# Reading a nanobody interface with a nucleotidyl transferase domain

The target is a polymerase nucleotidyl transferase domain-containing protein from Verrucomicrobiales, and the sequence here may be just one domain of it. The binding site spans helices and neighbouring loops, mixing small hydrophobic residues with acidic and basic ones.

Target sequence: MTDIKRYCDDIAAACKPQRIILFGSYAYGKPTEDSDVDVLVVLPKSRRVMRDTAVKIRLKVDADFPVDVLVRGEVEVERRVRQKDLFMTHITNEGKVMYEAVHA

Starting nanobody: EVQLVESGGGLVQPGGSLTLSCAASGFTFSKYIMAWYRQAPGKKRELVAAIFLSGSIQYMDSVKGRFTISRDNAKNSVYLQMNSLRAEDTAVYYCAREYDYFTGPDSWGQGTLVTVSS

Here is the predicted structure of the unmutated complex.
């Protein structure tokens, strides 16, 4: 958990996200040796999400463990939760918030 | 006011070593990714090394194994130990504060010249 928090802090410094949410087996399951750490990076409304952003984060910010990084815009996350999307609603309701930007 | 002040540059023979230092002020140093960039005459400024909040480090390929970046959050300082210097390392070296991956640095020092020559 400490290593996951450090990784999330590095991502936060590198990307200035609105939130970072840990989900999957490391958040609410029993991880195995084959389990990846699953992280959702939510970018603020002012930031455009590019198709290669997740890959660039993986390459730019080192992790000492297997990790899957998903990147989504805040507007899309809000929309999918409002529309009861099962995947996004589960992450936002049951995931562990590892970083959240200070609100105005 | 954000200030970054480099020191430690100079003239050195190939194979030699130098340590660059950067003193930072005017911001919460420990919350920023810090980096060294360099610019050779007629070339674009390029990233040399970056050090993250966790202590994780990136190096450009040509300096791996020869250069070591470090930081001291208590002294608001970042360092670049340069060993096995080559003529191609001749450049003005700049300390930088990274804003984010998309924007790049938002603050720069004045630079310190490193000349590697016989």
């Amino acid at each position: 958990m400490t290593d996951i928090k450090r990784y999330c802090d590095d991502i936060a410094a590198a990307c200035k996200p609105q939130r970072i949410i840990l989900f999957g087996s490391y958040a609410y399951g029993k991880p195995t040796e084959d389990s990846d750490v699953d992280v959702l990076v939510v970018l603020p409304k002012s930031r455009r999400v590019m198709r290669d952003t997740a890959v660039k984060i993986r390459l730019k910010v080192d992790a000492d463990f297997p990790v899957d990084v998903l990147v989504r815009g805040e507007v899309e996350v809000e929309r999918r939760v409002r529309q009861k999307d099962l995947f996004m609603t589960h992450i936002t309701n049951e995931g562990k918030v590892m970083y959240e930007a200070v609100h105005a | 006011e954000v200030q970054l002040v480099e020191s430690g540059g100079g003239l050195v023979q190939p194979g030699g070593s130098l340590t660059l230092s950067c003193a930072a002020s005017g911001f919460t140093f420990s919350k920023y990714i810090m980096a060294w960039y360099r610019q050779a005459p007629g070339k674009k400024r390029e990233l040399v090394a970056a050090i993250f909040l966790s202590g994780s480090i990136q190096y450009m390929d040509s300096v791996k194994g020869r250069f070591t970046i470090s930081r001291d959050n208590a002294k608001n300082s970042v360092y670049l130990q340069m060993n096995s210097l080559r003529a191609e390392d001749t450049a003005v070296y700049y300390c930088a504060r990274e804003y984010d991956y998309f924007t790049g640095p938002d603050s720069w020092g004045q630079g310190t010249l490193v000349t590697v020559s016989s």

Nothing here is measured at the bench: structures and binding outcomes alike are computed. Numbering is sequential along each chain and follows no antibody scheme. Mutations are always in the binder, and each design is built from and compared with the template, the best design so far.

## CDR2 and its neighbours

L53F enlarges a CDR2 leucine that rests against target Ala13 and hydrogen-bonds through its backbone to Asp10. Think of it as a predicted downgrade to binding. The model finds no reliable pose, perhaps because the ring is too bulky beside the helix.

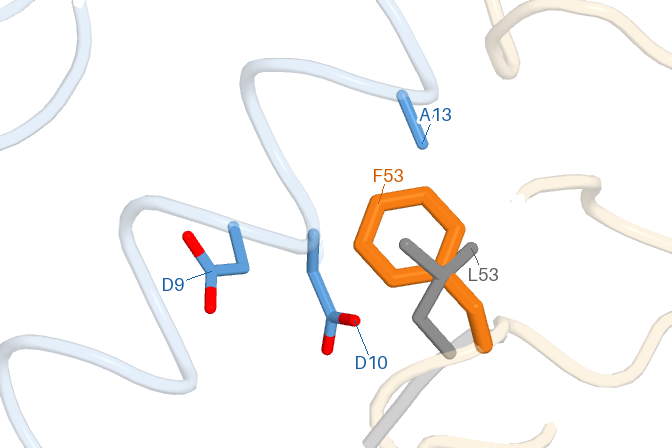
L53F overlaid on the template's pose, with the old side chain gray, the new one orange, and target Asp9, Asp10 and Ala13 blue. These views use one predicted model apiece and draw its polar contacts as dashes; the text counts only contacts that most of the models share.

Q58Y replaces a CDR2 glutamine that lies against target Lys60 and hydrogen-bonds to its backbone. Set against the template, this design has inferior predicted binding. Its placement is uncertain, but tyrosine probably cannot reproduce the amide's bonding geometry.

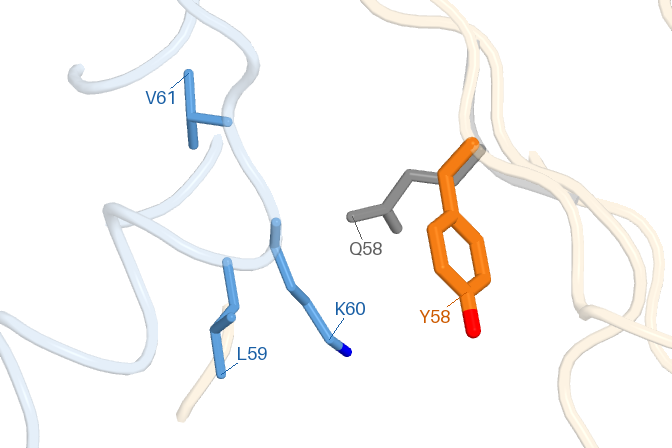
Q58Y beside target Leu59, Lys60 and Val61.

S54G strips the side chain from a CDR2 serine that bonds to target Asp10 through both backbone and hydroxyl. The model flags a possible affinity loss. No dependable pose emerges; losing the hydroxyl and loosening the loop could both contribute.

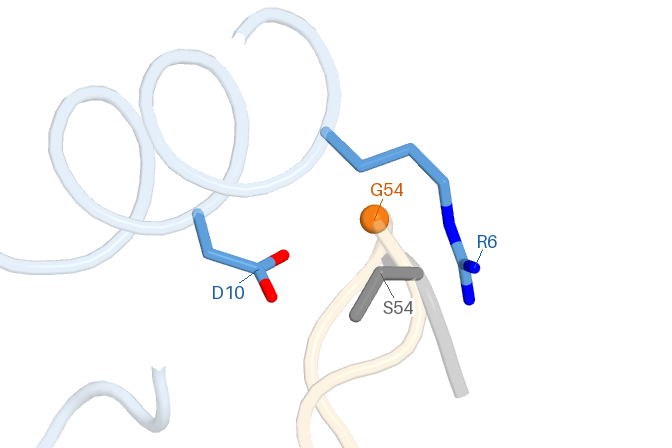
S54G with target Arg6 and Asp10.

I33V + T103E shortens a CDR1 isoleucine covering target Ala13 and Ala14, and puts an acid in place of a CDR3 threonine that grazes target Arg47. Expect a downgrade to binding from this pair. Thinner hydrophobic packing is plausible, but the pose is unresolved and neither mutation can be blamed alone.

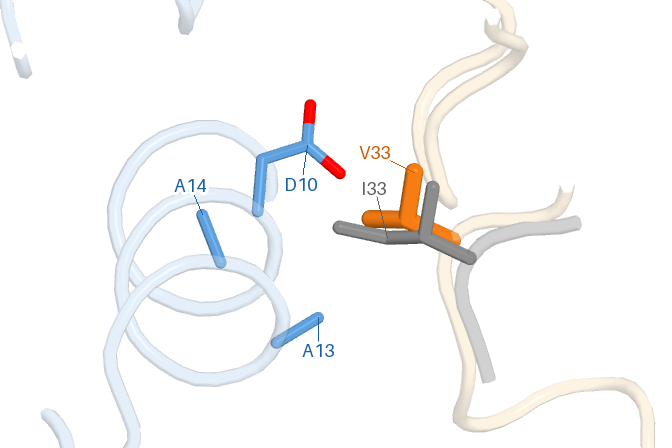
I33V near target Asp10, Ala13 and Ala14.

S56K lengthens a CDR2 serine that only brushes target Asp10 and Asp62. Against the template, still the starting nanobody, its computed binding is superior, and it is carried forward. The lysine lies along target Asp62 and forms a salt bridge with Asp64, suggesting that a longer polar side chain suits this acidic loop. Elsewhere, binder Leu53 gains contact with target Asp9, while binder Phe102 leaves target Thr53.

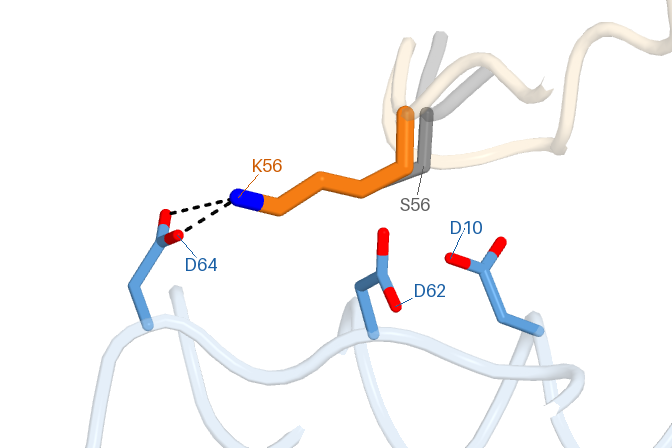
S56K with target Asp10, Asp62 and Asp64.

K31L + F52Q changes a CDR1 lysine that skims target Ala13 and a CDR2 phenylalanine seated on target Asp10 and Val61. The prediction flags a possible large loss of affinity. The binder cannot be placed reliably. Losing the ring is the likelier cause, given its closer contacts, though the pair does not isolate it.

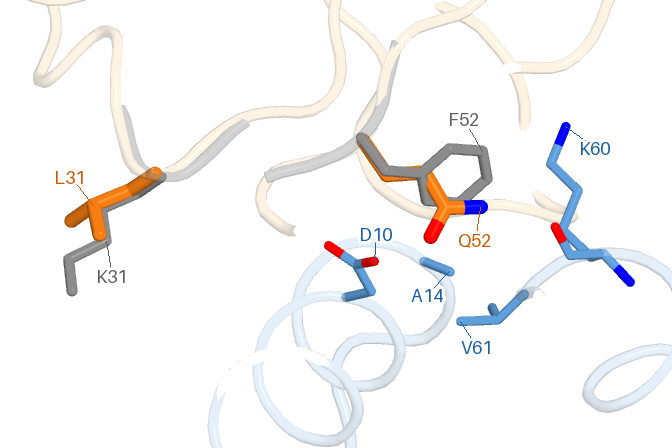
K31L + F52Q overlaid on the template's pose, near target Asp10, Ala14, Lys60 and Val61.

I57T puts a smaller, polar residue at a CDR2 position that hardly reaches target Asp62. Think of it as neutral for predicted binding, so the template stays. Threonine makes the same marginal contact, which probably explains the indifference.

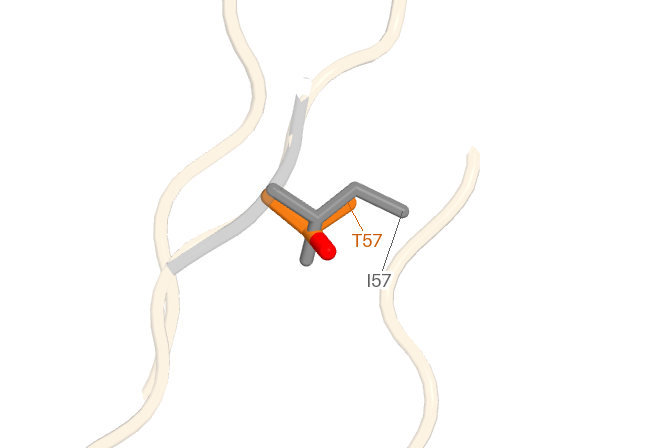
I57T, with no target residue close enough to draw.

F52H alters only the binder ring that sits on target Asp10 and Val61. Compared with the template, its modelled binding is far inferior, and no clear pose results. A smaller, more polar ring apparently cannot stand in for phenylalanine's hydrophobic face.

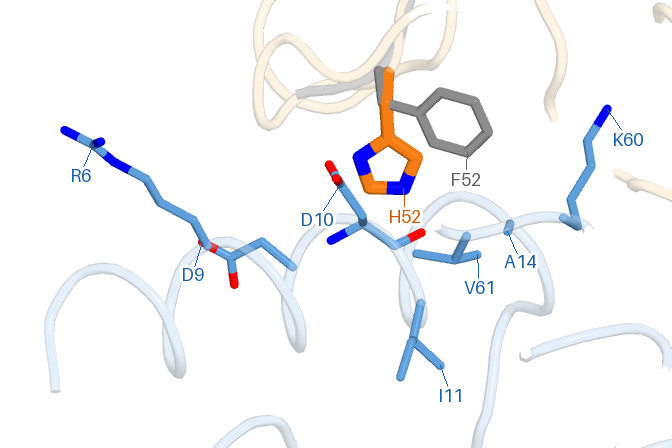
F52H overlaid on the template's pose, among target residues including Asp10, Ala14, Lys60 and Val61.

## Charged contacts around CDR3 and CDR2

D100E adds a methylene to a CDR3 aspartate that touches target Cys15 and Lys16 and pairs with Arg47. The model flags a possible affinity gain, and the mutation joins the template. Glutamate keeps the salt bridge but gives up the packing. Binder Phe102 shifts from target Arg47 onto target Lys56, Ile57 and Lys60, while binder Tyr101 leaves target Lys56. The benefit may come from this reseating of the rings.

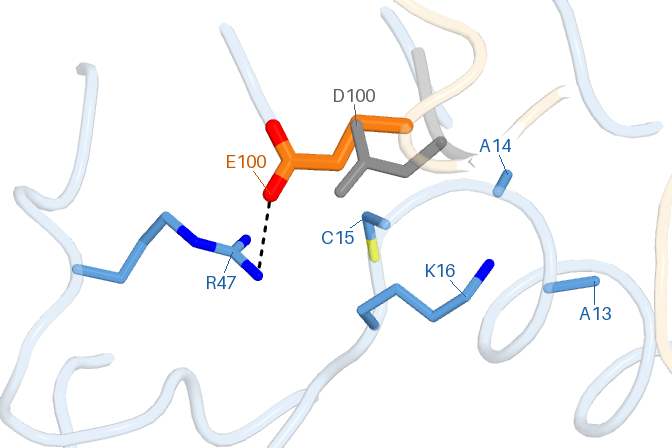
D100E with target Cys15, Lys16, Arg47 and neighbours.

E100R reverses the charge of that glutamate, the partner of target Arg47. Think of it as a severe downgrade to expected binding. There is no trustworthy pose, but a bulky cation is probably unwelcome near target Arg47 and Lys16.

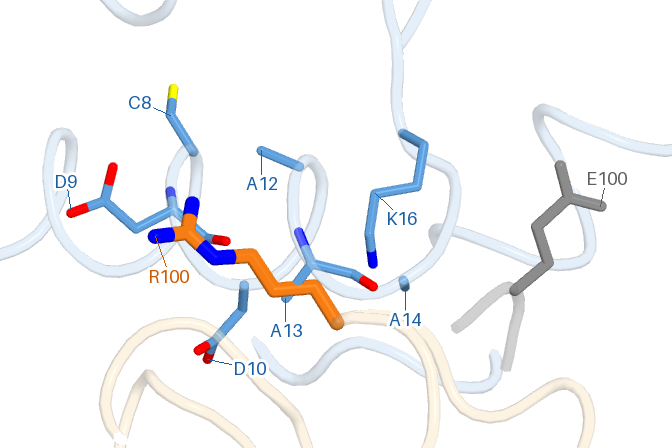
E100R overlaid on the template's pose, near target residues including Ala13, Ala14 and Lys16.

K56F trades the binder lysine that engages target Asp62 and Asp64 for a hydrophobic ring. Set beside the template, the design is predicted to bind far more weakly. Its position is unresolved; presumably phenylalanine crowds the carboxylates while offering neither charge nor a hydrogen bond.

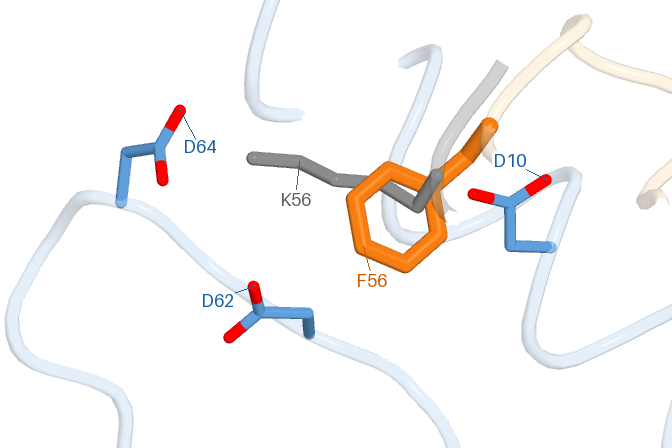
K56F beside target Asp10, Asp62 and Asp64.

L53E replaces the binder leucine that now rests on target Asp9 and Ala13, its backbone still bonded to Asp10. The computed flag is a possible steep drop in affinity. No convincing pose remains, and repulsion from the two aspartates is a likely reason.

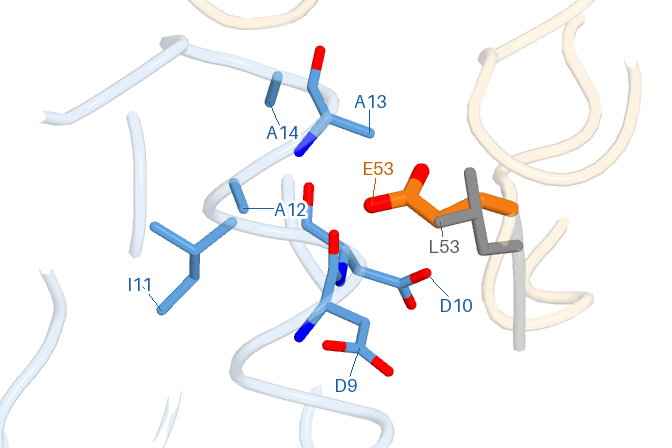
L53E overlaid on the template's pose, along target Asp9 through Ala14.

## CDR2 and CDR3 against the target's loops

I57T + T103I pairs the earlier mutation at the fringe of target Asp62 with a change to a CDR3 threonine that now lacks any steady contact. Think of the pair as a predicted upgrade, and both are kept. Neither new side chain gains a contact, although binder Gln58 resumes packing against target Lys60. Because I57T alone is neutral on an earlier template, T103I may matter more, but the contacts do not clearly explain the gain.

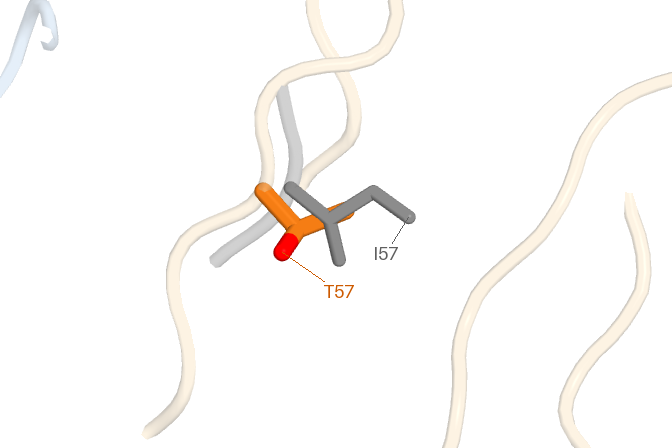
I57T from this pair, with no target residue near enough to show.

K56H + E100G replaces two salt-bridging binder residues: the lysine on target Asp62 and Asp64, and the glutamate paired with target Arg47. Against the template, computed binding is superior, so this design takes over. Histidine stays against target Asp62 and hydrogen-bonds to Asp64, while glycine only grazes target Ala13, Ala14 and Lys16. Binder Ile103 now meets target Lys16, and binder Tyr99 loses its backbone bond to that residue. Glycine may let CDR3 settle differently, though neither mutation can claim the credit. Both salt bridges appear dispensable in this combination.

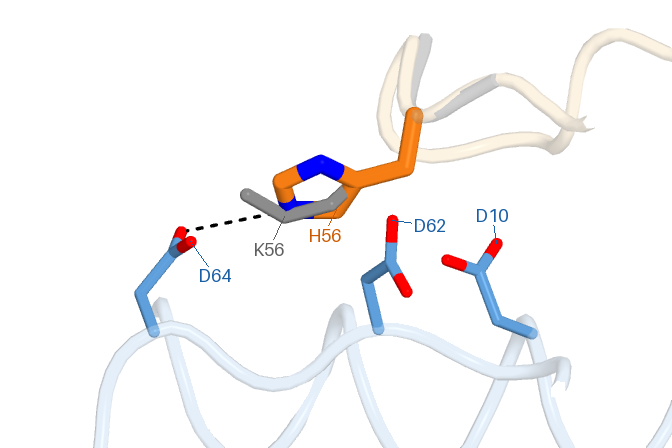
K56H with target Asp10, Asp62 and Asp64.

H56S + F102I shortens the histidine at target Asp62 and Asp64 and removes a central CDR3 ring. That phenylalanine nestles among target Ala14, Cys15, Lys56, Ile57, Lys60 and Val61, with a backbone bond to Ala14. The model flags a possible major affinity loss and cannot place the binder securely. Serine probably falls short of target Asp64, and isoleucine may fill the ring's space poorly; their shares cannot be separated.

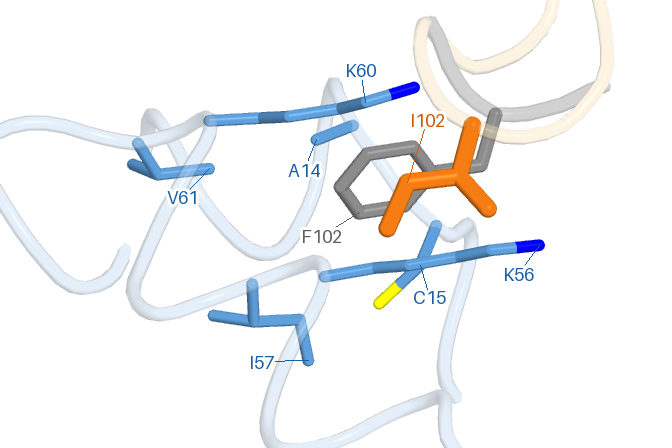
F102I among target Ala14, Cys15, Lys56, Ile57, Lys60 and Val61.

I103T restores threonine where the binder's isoleucine leans on target Lys16. Think of the reversion as a downgrade to modelled binding. Threonine holds no steady contact. Binder Tyr99 regains its bond to target Lys16, but binder Tyr101 and Phe102 lose backbone bonds to target Ala13 and Ala14, respectively. Isoleucine therefore seems to help hold CDR3 against the target's backbone.

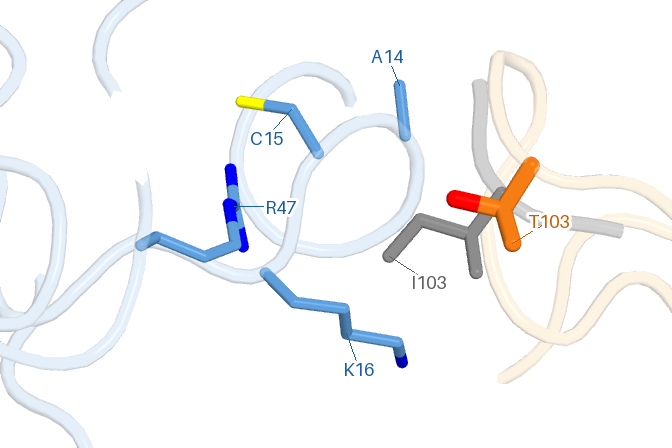
I103T near target Ala14, Cys15, Lys16 and Arg47.

L53A + I103G trims the leucine on target Asp9 and Ala13 together with the isoleucine on target Lys16. Its predicted binding is far inferior to the template's. The pose is uncertain, and lost hydrophobic packing in either loop, or both, may be responsible.

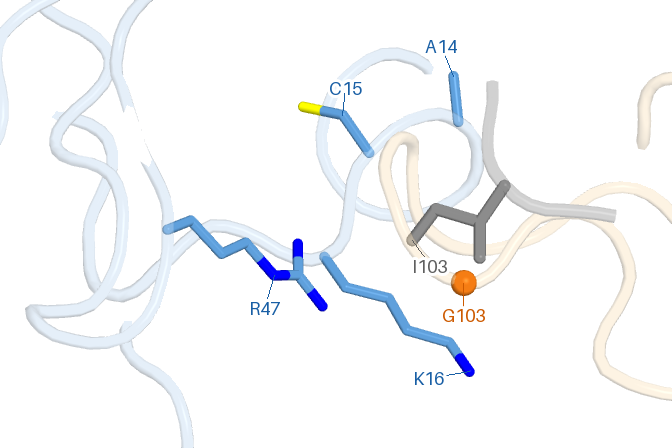
I103G beside target Ala14, Cys15, Lys16 and Arg47.

## The whole interface

The best design carries S56H + I57T + D100G + T103I relative to the start. It is predicted to bind far better than the starting nanobody, and its interface is modelled with confidence.

Final sequence: EVQLVESGGGLVQPGGSLTLSCAASGFTFSKYIMAWYRQAPGKKRELVAAIFLSGHTQYMDSVKGRFTISRDNAKNSVYLQMNSLRAEDTAVYYCAREYGYFIGPDSWGQGTLVTVSS

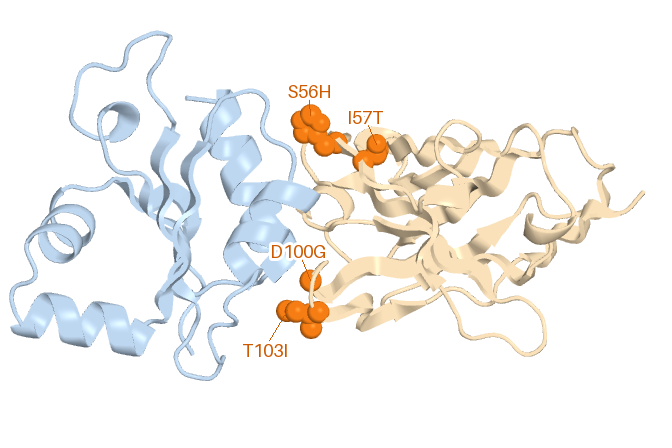
The final complex, with the target pale blue, the binder pale orange and side chains that differ from the start as orange spheres.

Along the target helix bearing Asp10, the predictions favor hydrophobic cover from binder Phe52, Leu53 and probably Ile33, with a hydroxyl at binder position 54 to bond that aspartate. Toward target Lys60, Asp62 and Asp64, they favor the amide of binder Gln58 and a hydrogen-bond donor with enough reach, histidine or lysine, at binder position 56. Binder position 57 accepts isoleucine or threonine.

In CDR3, the favored arrangement has Tyr101 and Phe102 pairing backbone to backbone around target Ala14, with their rings against the target and binder Ile103 on target Lys16. Binder position 100 can be glutamate or, at least alongside His56, glycine.

The predictions argue against arginine at binder position 100, an acid or a bulky ring at 53, phenylalanine at 56 and tyrosine at 58. They also discourage polar replacements at 52, glycine at 54 and smaller side chains at 103. Shrinking the hydrophobic residues at 33, 53 or 102 looks risky too, although that evidence comes only from paired mutations.